Biochemist: The target is a DUF1878 family protein from Bacillales: MNEENLAKKVERLEYYISLLRDICLDPEAYVLWDFIMAEGLDEDQAHQMILVFRKYSKILQDVNEKEDLAHYWSEMTKDLTPLFETFNWRTDQHGIYRVLLRASKLPEWYTLKKLVQYVENTK

The starting minibinder is: SEELIRLNKEDAEELRSILAAGGPAALDPKNRRKGNKAKRQIAKIARSLRELARAEGSFEKEVLENEAREYRRELREMLRELEESIREEEAAS

Predicted structure:
Amino acid sequence: MNEENLAKKVERLEYYISLLRDICLDPEAYVLWDFIMAEGLDEDQAHQMILVFRKYSKILQDVNEKEDLAHYWSEMTKDLTPLFETFNWRTDQHGIYRVLLRASKLPEWYTLKKLVQYVENTK
Amino acid sequence: SEELIRLNKEDAEELRSILAAGGPAALDPKNRRKGNKAKRQIAKIARSLRELARAEGSFEKEVLENEAREYRRELREMLRELEESIREEEAAS
């Protein structure tokens, strides 16, 4: 009885969220937000991830050398690994790359594209 | 890829068929939840395929295609579990 009514309410809310995502999100620029919702990250997990990407987007403003890019790729991976484990996301190179790619689409974090290209070029 | 887009469409049709064939058993709250989980997975695949369509590099395309295939494997399991759950509910009635 209560569980049936609650389930119906959850279904309606999930439907509303789906409509809002289709209407409001720019799928190209804000694919990281889409990822957050699709994988069910809570606010703390999302905030921690945002802090990591913000940190490295600032560092990368002045980084261009391949050896330095390799270093920061390694450091960012180390920062993200324990976080990704909290929501059971892959921590191998492809798993980290999938999230970095999405983060790099945000205009304010465009310098993350330097790491995206680094990973793409080392394959 | 066109293949994955077609398969996602076919899987969506299969989900609708499973739910329709299940009748009252598909309306059980447990089975409604499983059906909704599958619907969300179909949407997740569609979003990955939209990103794949916009991808510019071969590595980016490879990674996004593998993601969509990973999600589809999960969807196929969700559909099997839903069908079995409906069958169990029918047997219990």

All the structures and binding outcomes here are predicted, not measured.

What happens with Asn36Glu + Val63Leu in the binder?

Structural biologist: It is predicted to bind far more weakly than the start. Originally, Asn36 in binder helix 2 hydrogen-bonds to target Glu11, while Val63 in helix 3 rests against target His94, Tyr97 and Arg98. The candidate has no reliable placement. Charge repulsion or crowding could be responsible, but the two changes aren't separated.

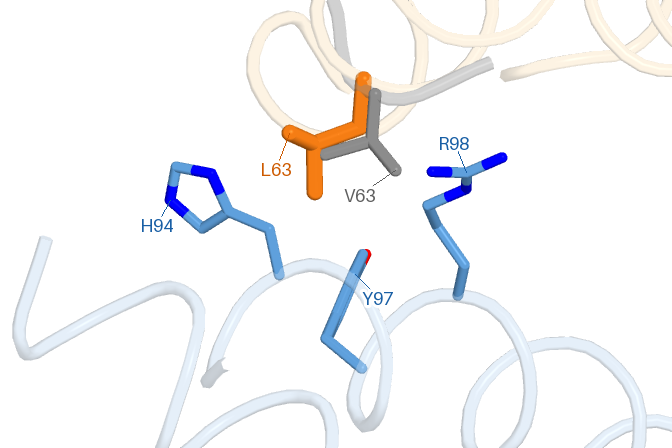
Val63Leu, with the old side chain gray, the new one orange, and target His94, Tyr97 and Arg98 blue. The close-ups each come from a single predicted structure, whose polar contacts are dashed; the description keeps to bonds found in a majority of the models.

Biochemist: What about Arg32Glu + Glu67Arg?

Structural biologist: This too is predicted to bind much more weakly. Arg32 in binder helix 2 forms a salt bridge with target Glu11, and Glu67 in helix 3 pairs with target Arg98 and Arg102. Both reversals would bring like charges together, which may explain why no convincing complex emerges.

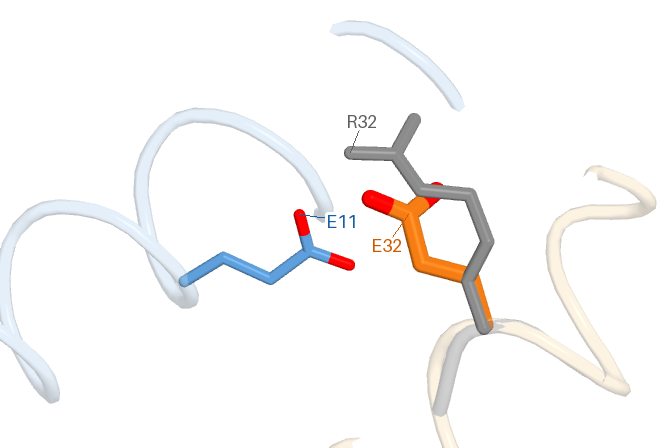
Arg32Glu, overlaid on the earlier design's pose, beside target Glu11.

Biochemist: And Arg32Val + Phe59Tyr?

Structural biologist: Predicted binding is about the same, so the start remains the running best. Valine gives up the bridge to target Glu11, suggesting that it is dispensable. In binder helix 3, tyrosine keeps phenylalanine's contacts with target Tyr97, Glu120 and Lys123, though not His94, so another aromatic ring seems acceptable. Binder Arg54 also gains a salt bridge to target Glu28.

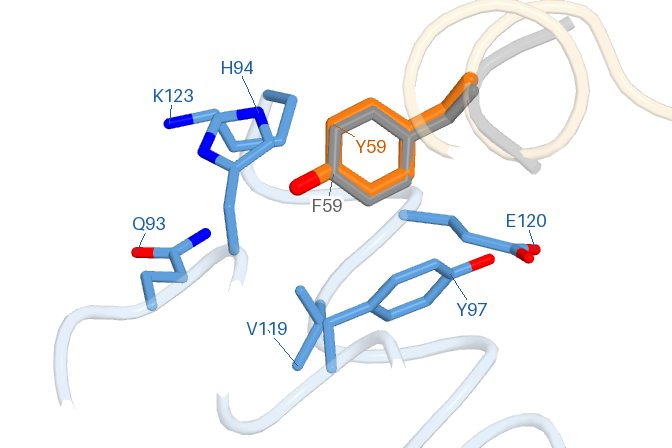
Phe59Tyr among target Gln93, His94, Tyr97, Val119, Glu120 and Lys123.

Biochemist: How does Arg40Ala + Phe59Lys fare?

Structural biologist: The prediction has it binding far more weakly, with no trustworthy pose. Alanine removes the salt bridge from binder helix 2 to target Glu14. Lysine replaces the ring lying against target Tyr97 with a flexible, positive chain near target Lys123. Either could be costly.

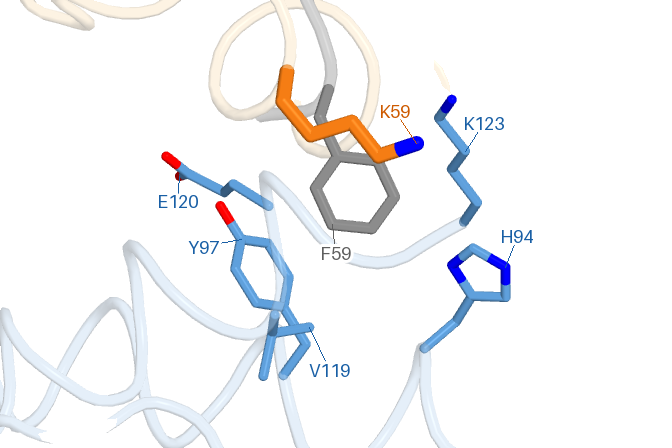
Phe59Lys with target His94, Tyr97, Val119, Glu120 and Lys123.

Biochemist: What does Pro29Arg + Glu67Asp do?

Structural biologist: That candidate is expected to bind much more weakly. Pro29, in binder helix 2, has no lasting target contact, while Glu67 reaches target Arg98 and Arg102. Aspartate keeps the charge but may be too short, or losing proline may alter the helix. Without a dependable pose, the cause stays open.

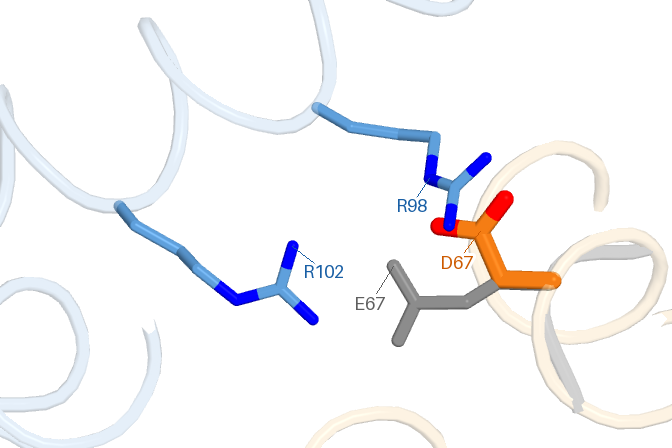
Glu67Asp, superimposed on the earlier design's pose, near target Arg98 and Arg102.

Biochemist: Suppose the changes are Glu67Ala + Glu70Ile.

Structural biologist: Then it is predicted to bind far more weakly. These glutamates in binder helix 3 face a cluster of target arginines: Glu67 pairs with Arg98 and Arg102, and Glu70 with Arg90 and Arg98. Nonpolar replacements cannot balance that charge, a plausible reason the candidate finds no clear placement.

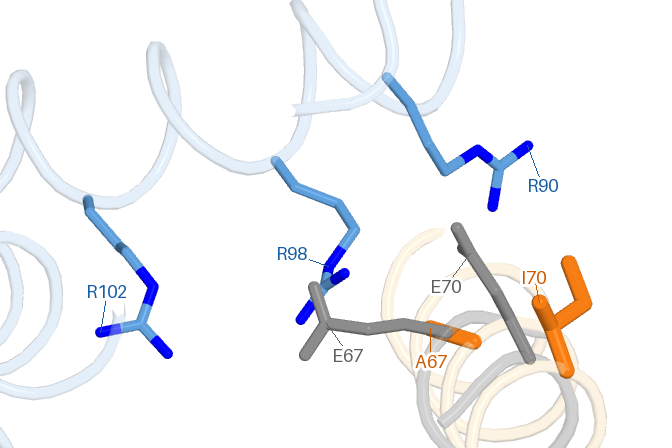
Glu67Ala + Glu70Ile opposite target Arg90, Arg98 and Arg102.

Biochemist: Where does Phe59Glu + Val63His come out?

Structural biologist: It binds far more weakly in the prediction, so the start still stands. Binder Phe59 and Val63 together cover the target surface around His94 and Tyr97. More polar side chains probably suit that patch poorly, although there is no reliable complex to show which change matters more.

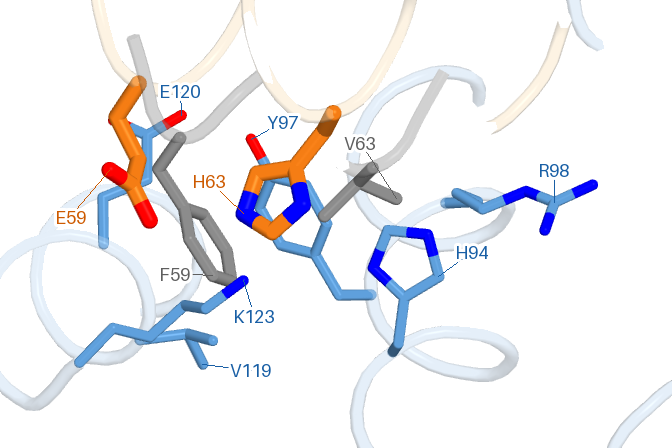
Phe59Glu + Val63His with target His94, Tyr97, Arg98, Val119, Glu120 and Lys123.

Biochemist: What about Glu60Ala + Asn66Asp?

Structural biologist: This candidate is predicted to bind more tightly and becomes the running best, carrying both helix 3 changes forward. Binder Glu60 bridges to target Lys105 but sits near the negative Glu120. Alanine gives up that bridge and keeps the contact with target Leu101, and the backbone of binder residues 58 to 60 now hydrogen-bonds to Glu120.

Meanwhile, binder Asp66 pairs with target Arg90 and Arg98, where asparagine had no steady partner, although binder Glu67 and Tyr71 lose their polar links to Arg98. Relieved repulsion and added attraction could both contribute.

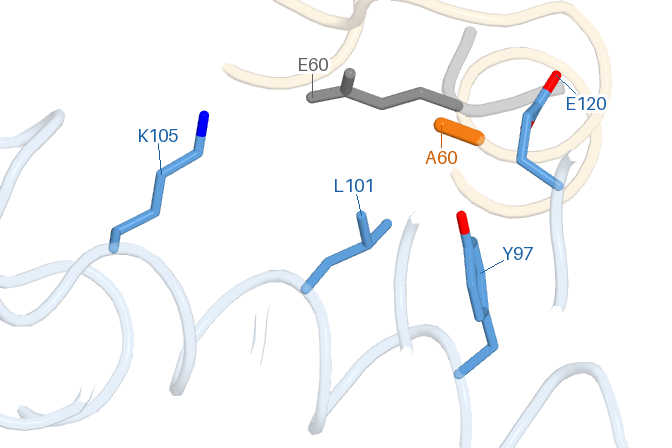
Glu60Ala beside target Tyr97, Leu101, Lys105 and Glu120.

Biochemist: And Glu70Gln on that design?

Structural biologist: It is predicted to bind much more weakly. Glutamine is nearly the same size but neutral, and the salt bridges to target Arg90 and Arg98 disappear. Binder Glu67 regains its bridge to Arg98, but Asp66 loses its own, and Ala60 leaves target Leu101. As a lone change, this points to the importance of negative charge at position 70.

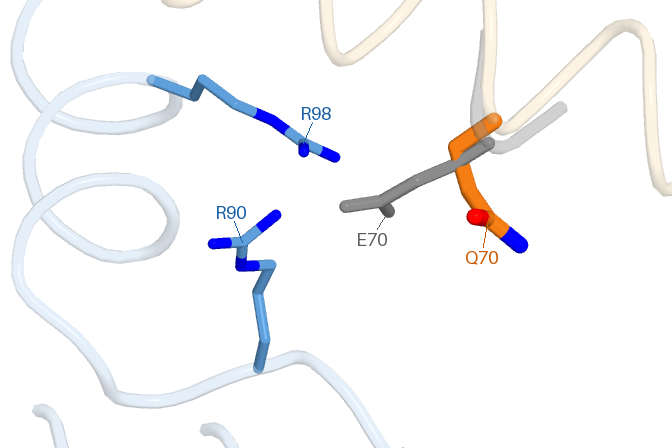
Glu70Gln facing target Arg90 and Arg98.

Biochemist: What does Arg54Ala do?

Structural biologist: It leaves predicted binding essentially unchanged and isn't kept. Arg54, in binder helix 2, leans on target Glu28, whereas alanine makes no persistent contact. That interaction apparently contributes little.

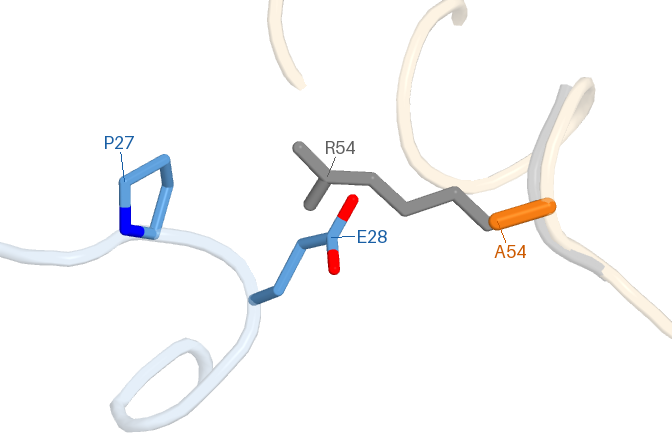
Arg54Ala near target Pro27 and Glu28.

Biochemist: How about Leu64Glu?

Structural biologist: With that change, the binder is predicted to bind far more weakly. Leu64 in its helix 3 makes a hydrophobic contact with target Leu101, and the glutamate version cannot be placed with confidence. Burying a charge against leucine is unfavorable, which is the likely difficulty.

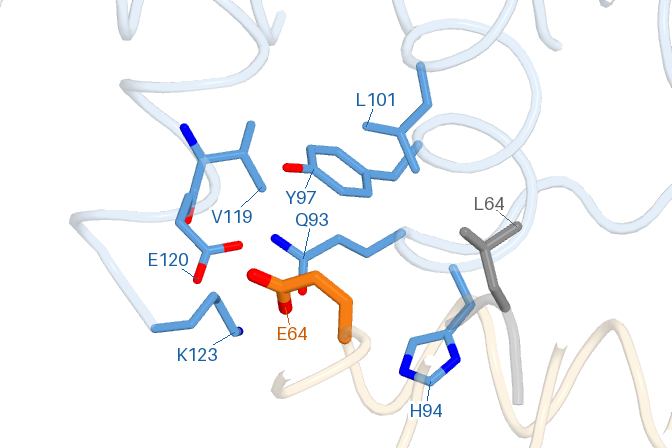
Leu64Glu, overlaid on the earlier design's pose, with target residues including Tyr97, Leu101 and Glu120.

Biochemist: What comes of Arg54Gln + Gly57Arg?

Structural biologist: The pair is expected to bind much more weakly, and no credible pose results. Beforehand, binder Arg54 contacts target Glu28, and Gly57, in the loop before helix 3, just grazes target Glu120. Since alanine is tolerated at 54, suspicion falls on replacing glycine, whose flexibility the turn may need, but that change isn't tested alone.

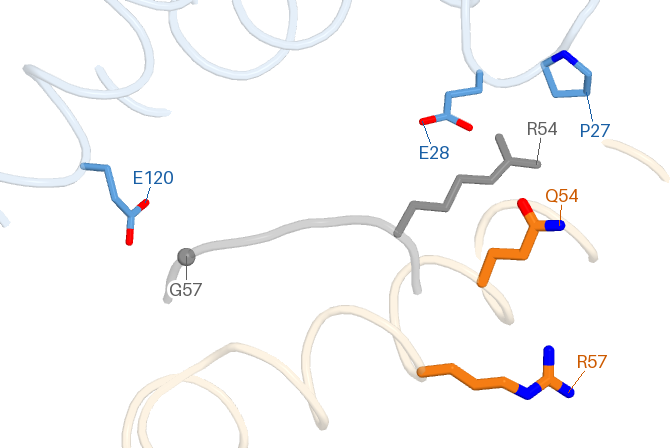
Arg54Gln + Gly57Arg, set onto the earlier design's pose, with target Pro27, Glu28 and Glu120.

Biochemist: And Ser58Pro?

Structural biologist: It is predicted to bind more tightly, so Pro58 joins the running best. Serine's backbone hydrogen bond to target Glu120 gives way to a glancing contact, and binder Phe59 stops packing against that residue. The contacts don't explain the gain. Proline often suits the start of a helix, so it may steady helix 3.

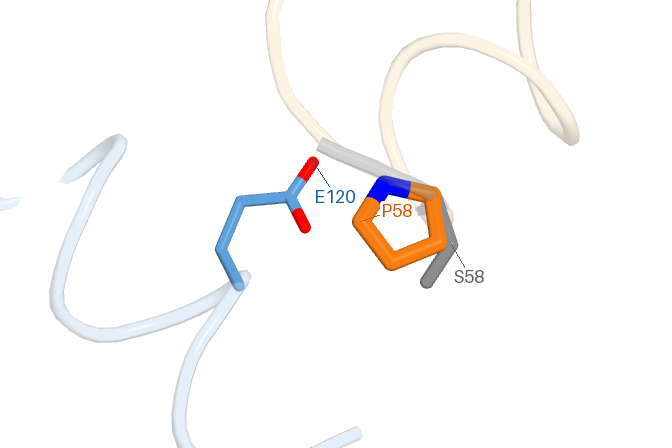
Ser58Pro next to target Glu120.

Biochemist: How does Arg50Tyr compare?

Structural biologist: The prediction is that it binds far more weakly. Arg50, in binder helix 2, has no regular target partner, while tyrosine settles against target Pro27. Elsewhere, binder Phe59 loses its backbone hydrogen bond to target Glu120, and Ala60 loses touch with target Leu101. Despite some other contacts returning, the new ring may nudge the binder out of its preferred position.

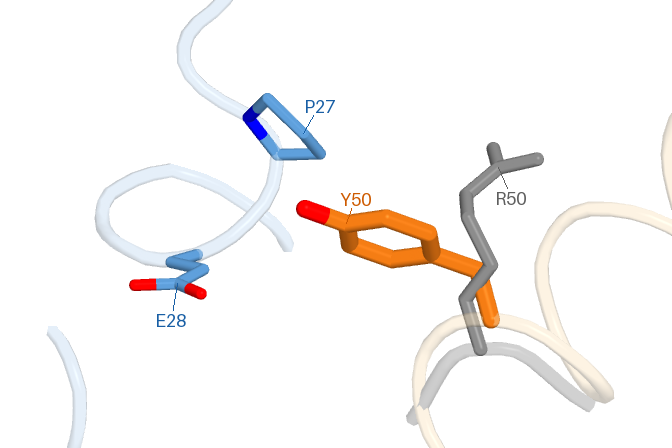
Arg50Tyr beside target Pro27 and Glu28.

Biochemist: What happens with Glu67Phe + Glu70Asp?

Structural biologist: That one is predicted to bind much more weakly, with no dependable placement. Phenylalanine cannot replace binder Glu67's salt bridge to target Arg102, and aspartate shortens the reach from position 70 toward target Arg90 and Arg98. Both charge and length may matter here.

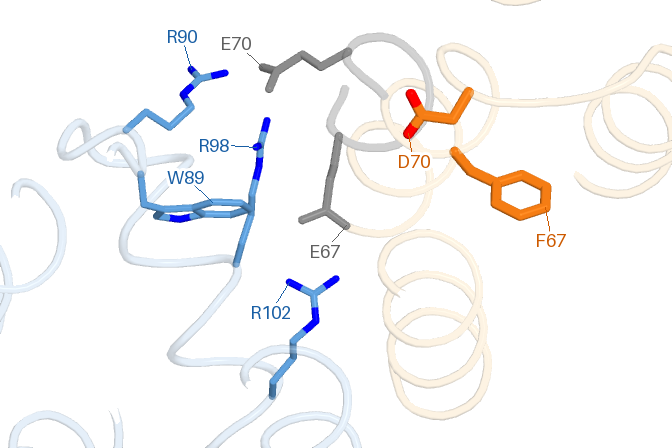
Glu67Phe + Glu70Asp, superimposed on the earlier design's pose, with target Trp89, Arg90, Arg98 and Arg102.

Biochemist: And with Arg54Asn + Gly57His?

Structural biologist: It is predicted to bind more weakly, so the running best stays. Asparagine still touches target Glu28, with a hydrogen bond replacing the salt bridge arginine makes in the running best. Histidine presses on target Glu120, which glycine only brushes. Although other contacts form, binder Phe59 loses target Val119 and its backbone bond to Glu120, and Ala60 loses target Leu101. A bulkier loop may again be unsettling helix 3.

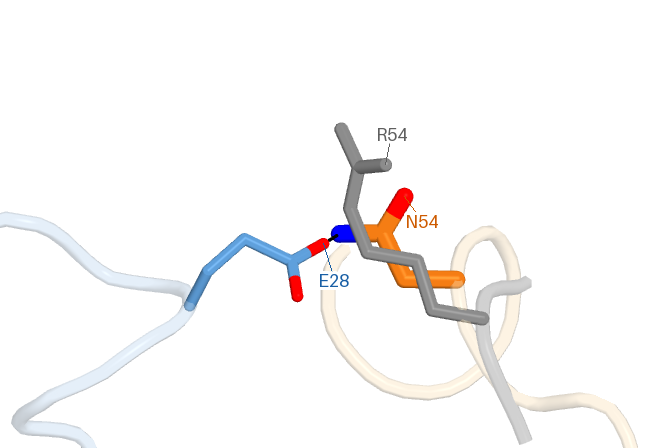
Arg54Asn alongside target Glu28.

Biochemist: What about Glu51Arg + Glu70Gln?

Structural biologist: This candidate is computed to bind far more weakly. Glu51, in binder helix 2, lies against target Val31 and pairs with target Arg102; arginine instead puts a like charge beside Arg102. Gln70 again loses the bridges to target Arg90 and Arg98, and a new bridge from binder Arg33 to target Glu11 doesn't compensate. Glu70Gln is already very damaging alone, so the cost of Glu51Arg is uncertain.

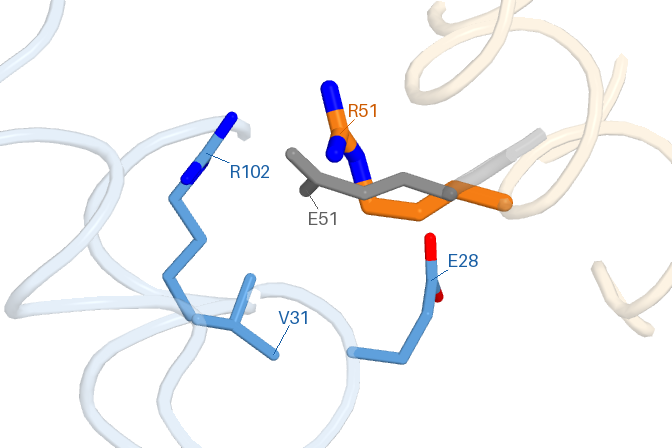
Glu51Arg with target Glu28, Val31 and Arg102.

Biochemist: How does Lys9Glu + Gly35Ile fare?

Structural biologist: It is predicted to bind more tightly, and both changes are kept. Neither position, in binder helices 1 and 2 respectively, steadily touches the target before or after. Elsewhere, binder Phe59 regains packing against target Glu120, and Asp66 touches and hydrogen-bonds to target His94, while Asp66 and Glu70 lose their bridges to target Arg98. The effect seems indirect. Replacing a helical glycine might firm up the fold, but neither change can be credited alone.

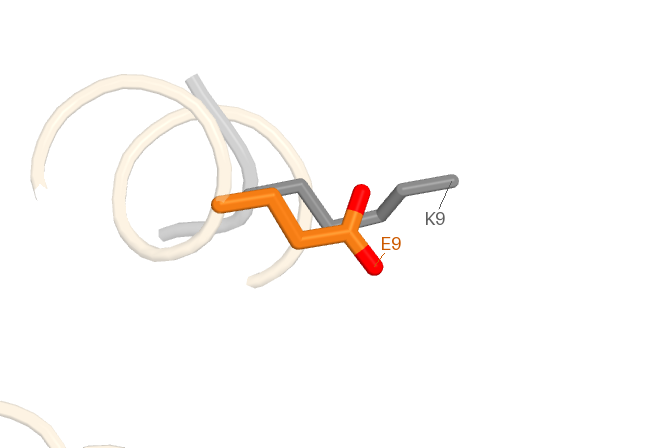
Lys9Glu, with no target residue near enough to be drawn.

Biochemist: Which design is best overall?

Structural biologist: The one carrying Lys9Glu + Gly35Ile + Ser58Pro + Glu60Ala + Asn66Asp. It is predicted to bind far more tightly than the start, with a confidently modelled interface.

Its sequence is: SEELIRLNEEDAEELRSILAAGGPAALDPKNRRKINKAKRQIAKIARSLRELARAEGPFAKEVLEDEAREYRRELREMLRELEESIREEEAAS

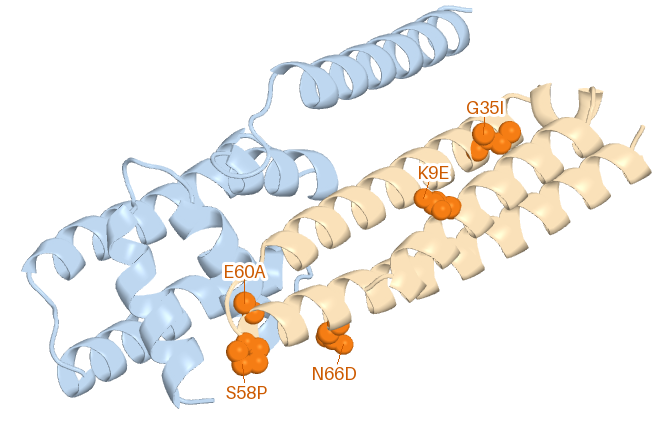
The whole final complex, with the target pale blue, the binder pale orange and side chains that differ from the start as orange spheres.

Biochemist: So what does this target want from a binder?

Structural biologist: The predictions favor a helix 3 that combines a nonpolar patch with an acidic one. The nonpolar part has an aromatic ring at binder position 59 and valine at 63 around target His94 and Tyr97, with alanine at 60 and leucine at 64 against target Leu101. The nearby backbone hydrogen-bonds to target Glu120. The acidic part, binder Asp66, Glu67 and Glu70, meets target Arg90, Arg98 and Arg102. Single changes make the clearest case for keeping Leu64 and Glu70, and for starting the helix with Pro58.

Helix 2 adds complementary charges, with binder Arg40, Lys44, Arg47 and Glu51 facing target Glu14, Glu39, Asp34 and Arg102 respectively, though their individual worth isn't established. Binder Arg32 and Arg54 appear more dispensable.

The predictions disfavor charge in the nonpolar patch and tyrosine at binder position 50. Judging mostly from paired changes, they also argue against neutralizing, reversing or shortening the glutamates that face the target's arginines, and against bulk at binder Gly57. They favor keeping helix 3 seated against target Leu101 and Glu120 over adding contacts at the edge.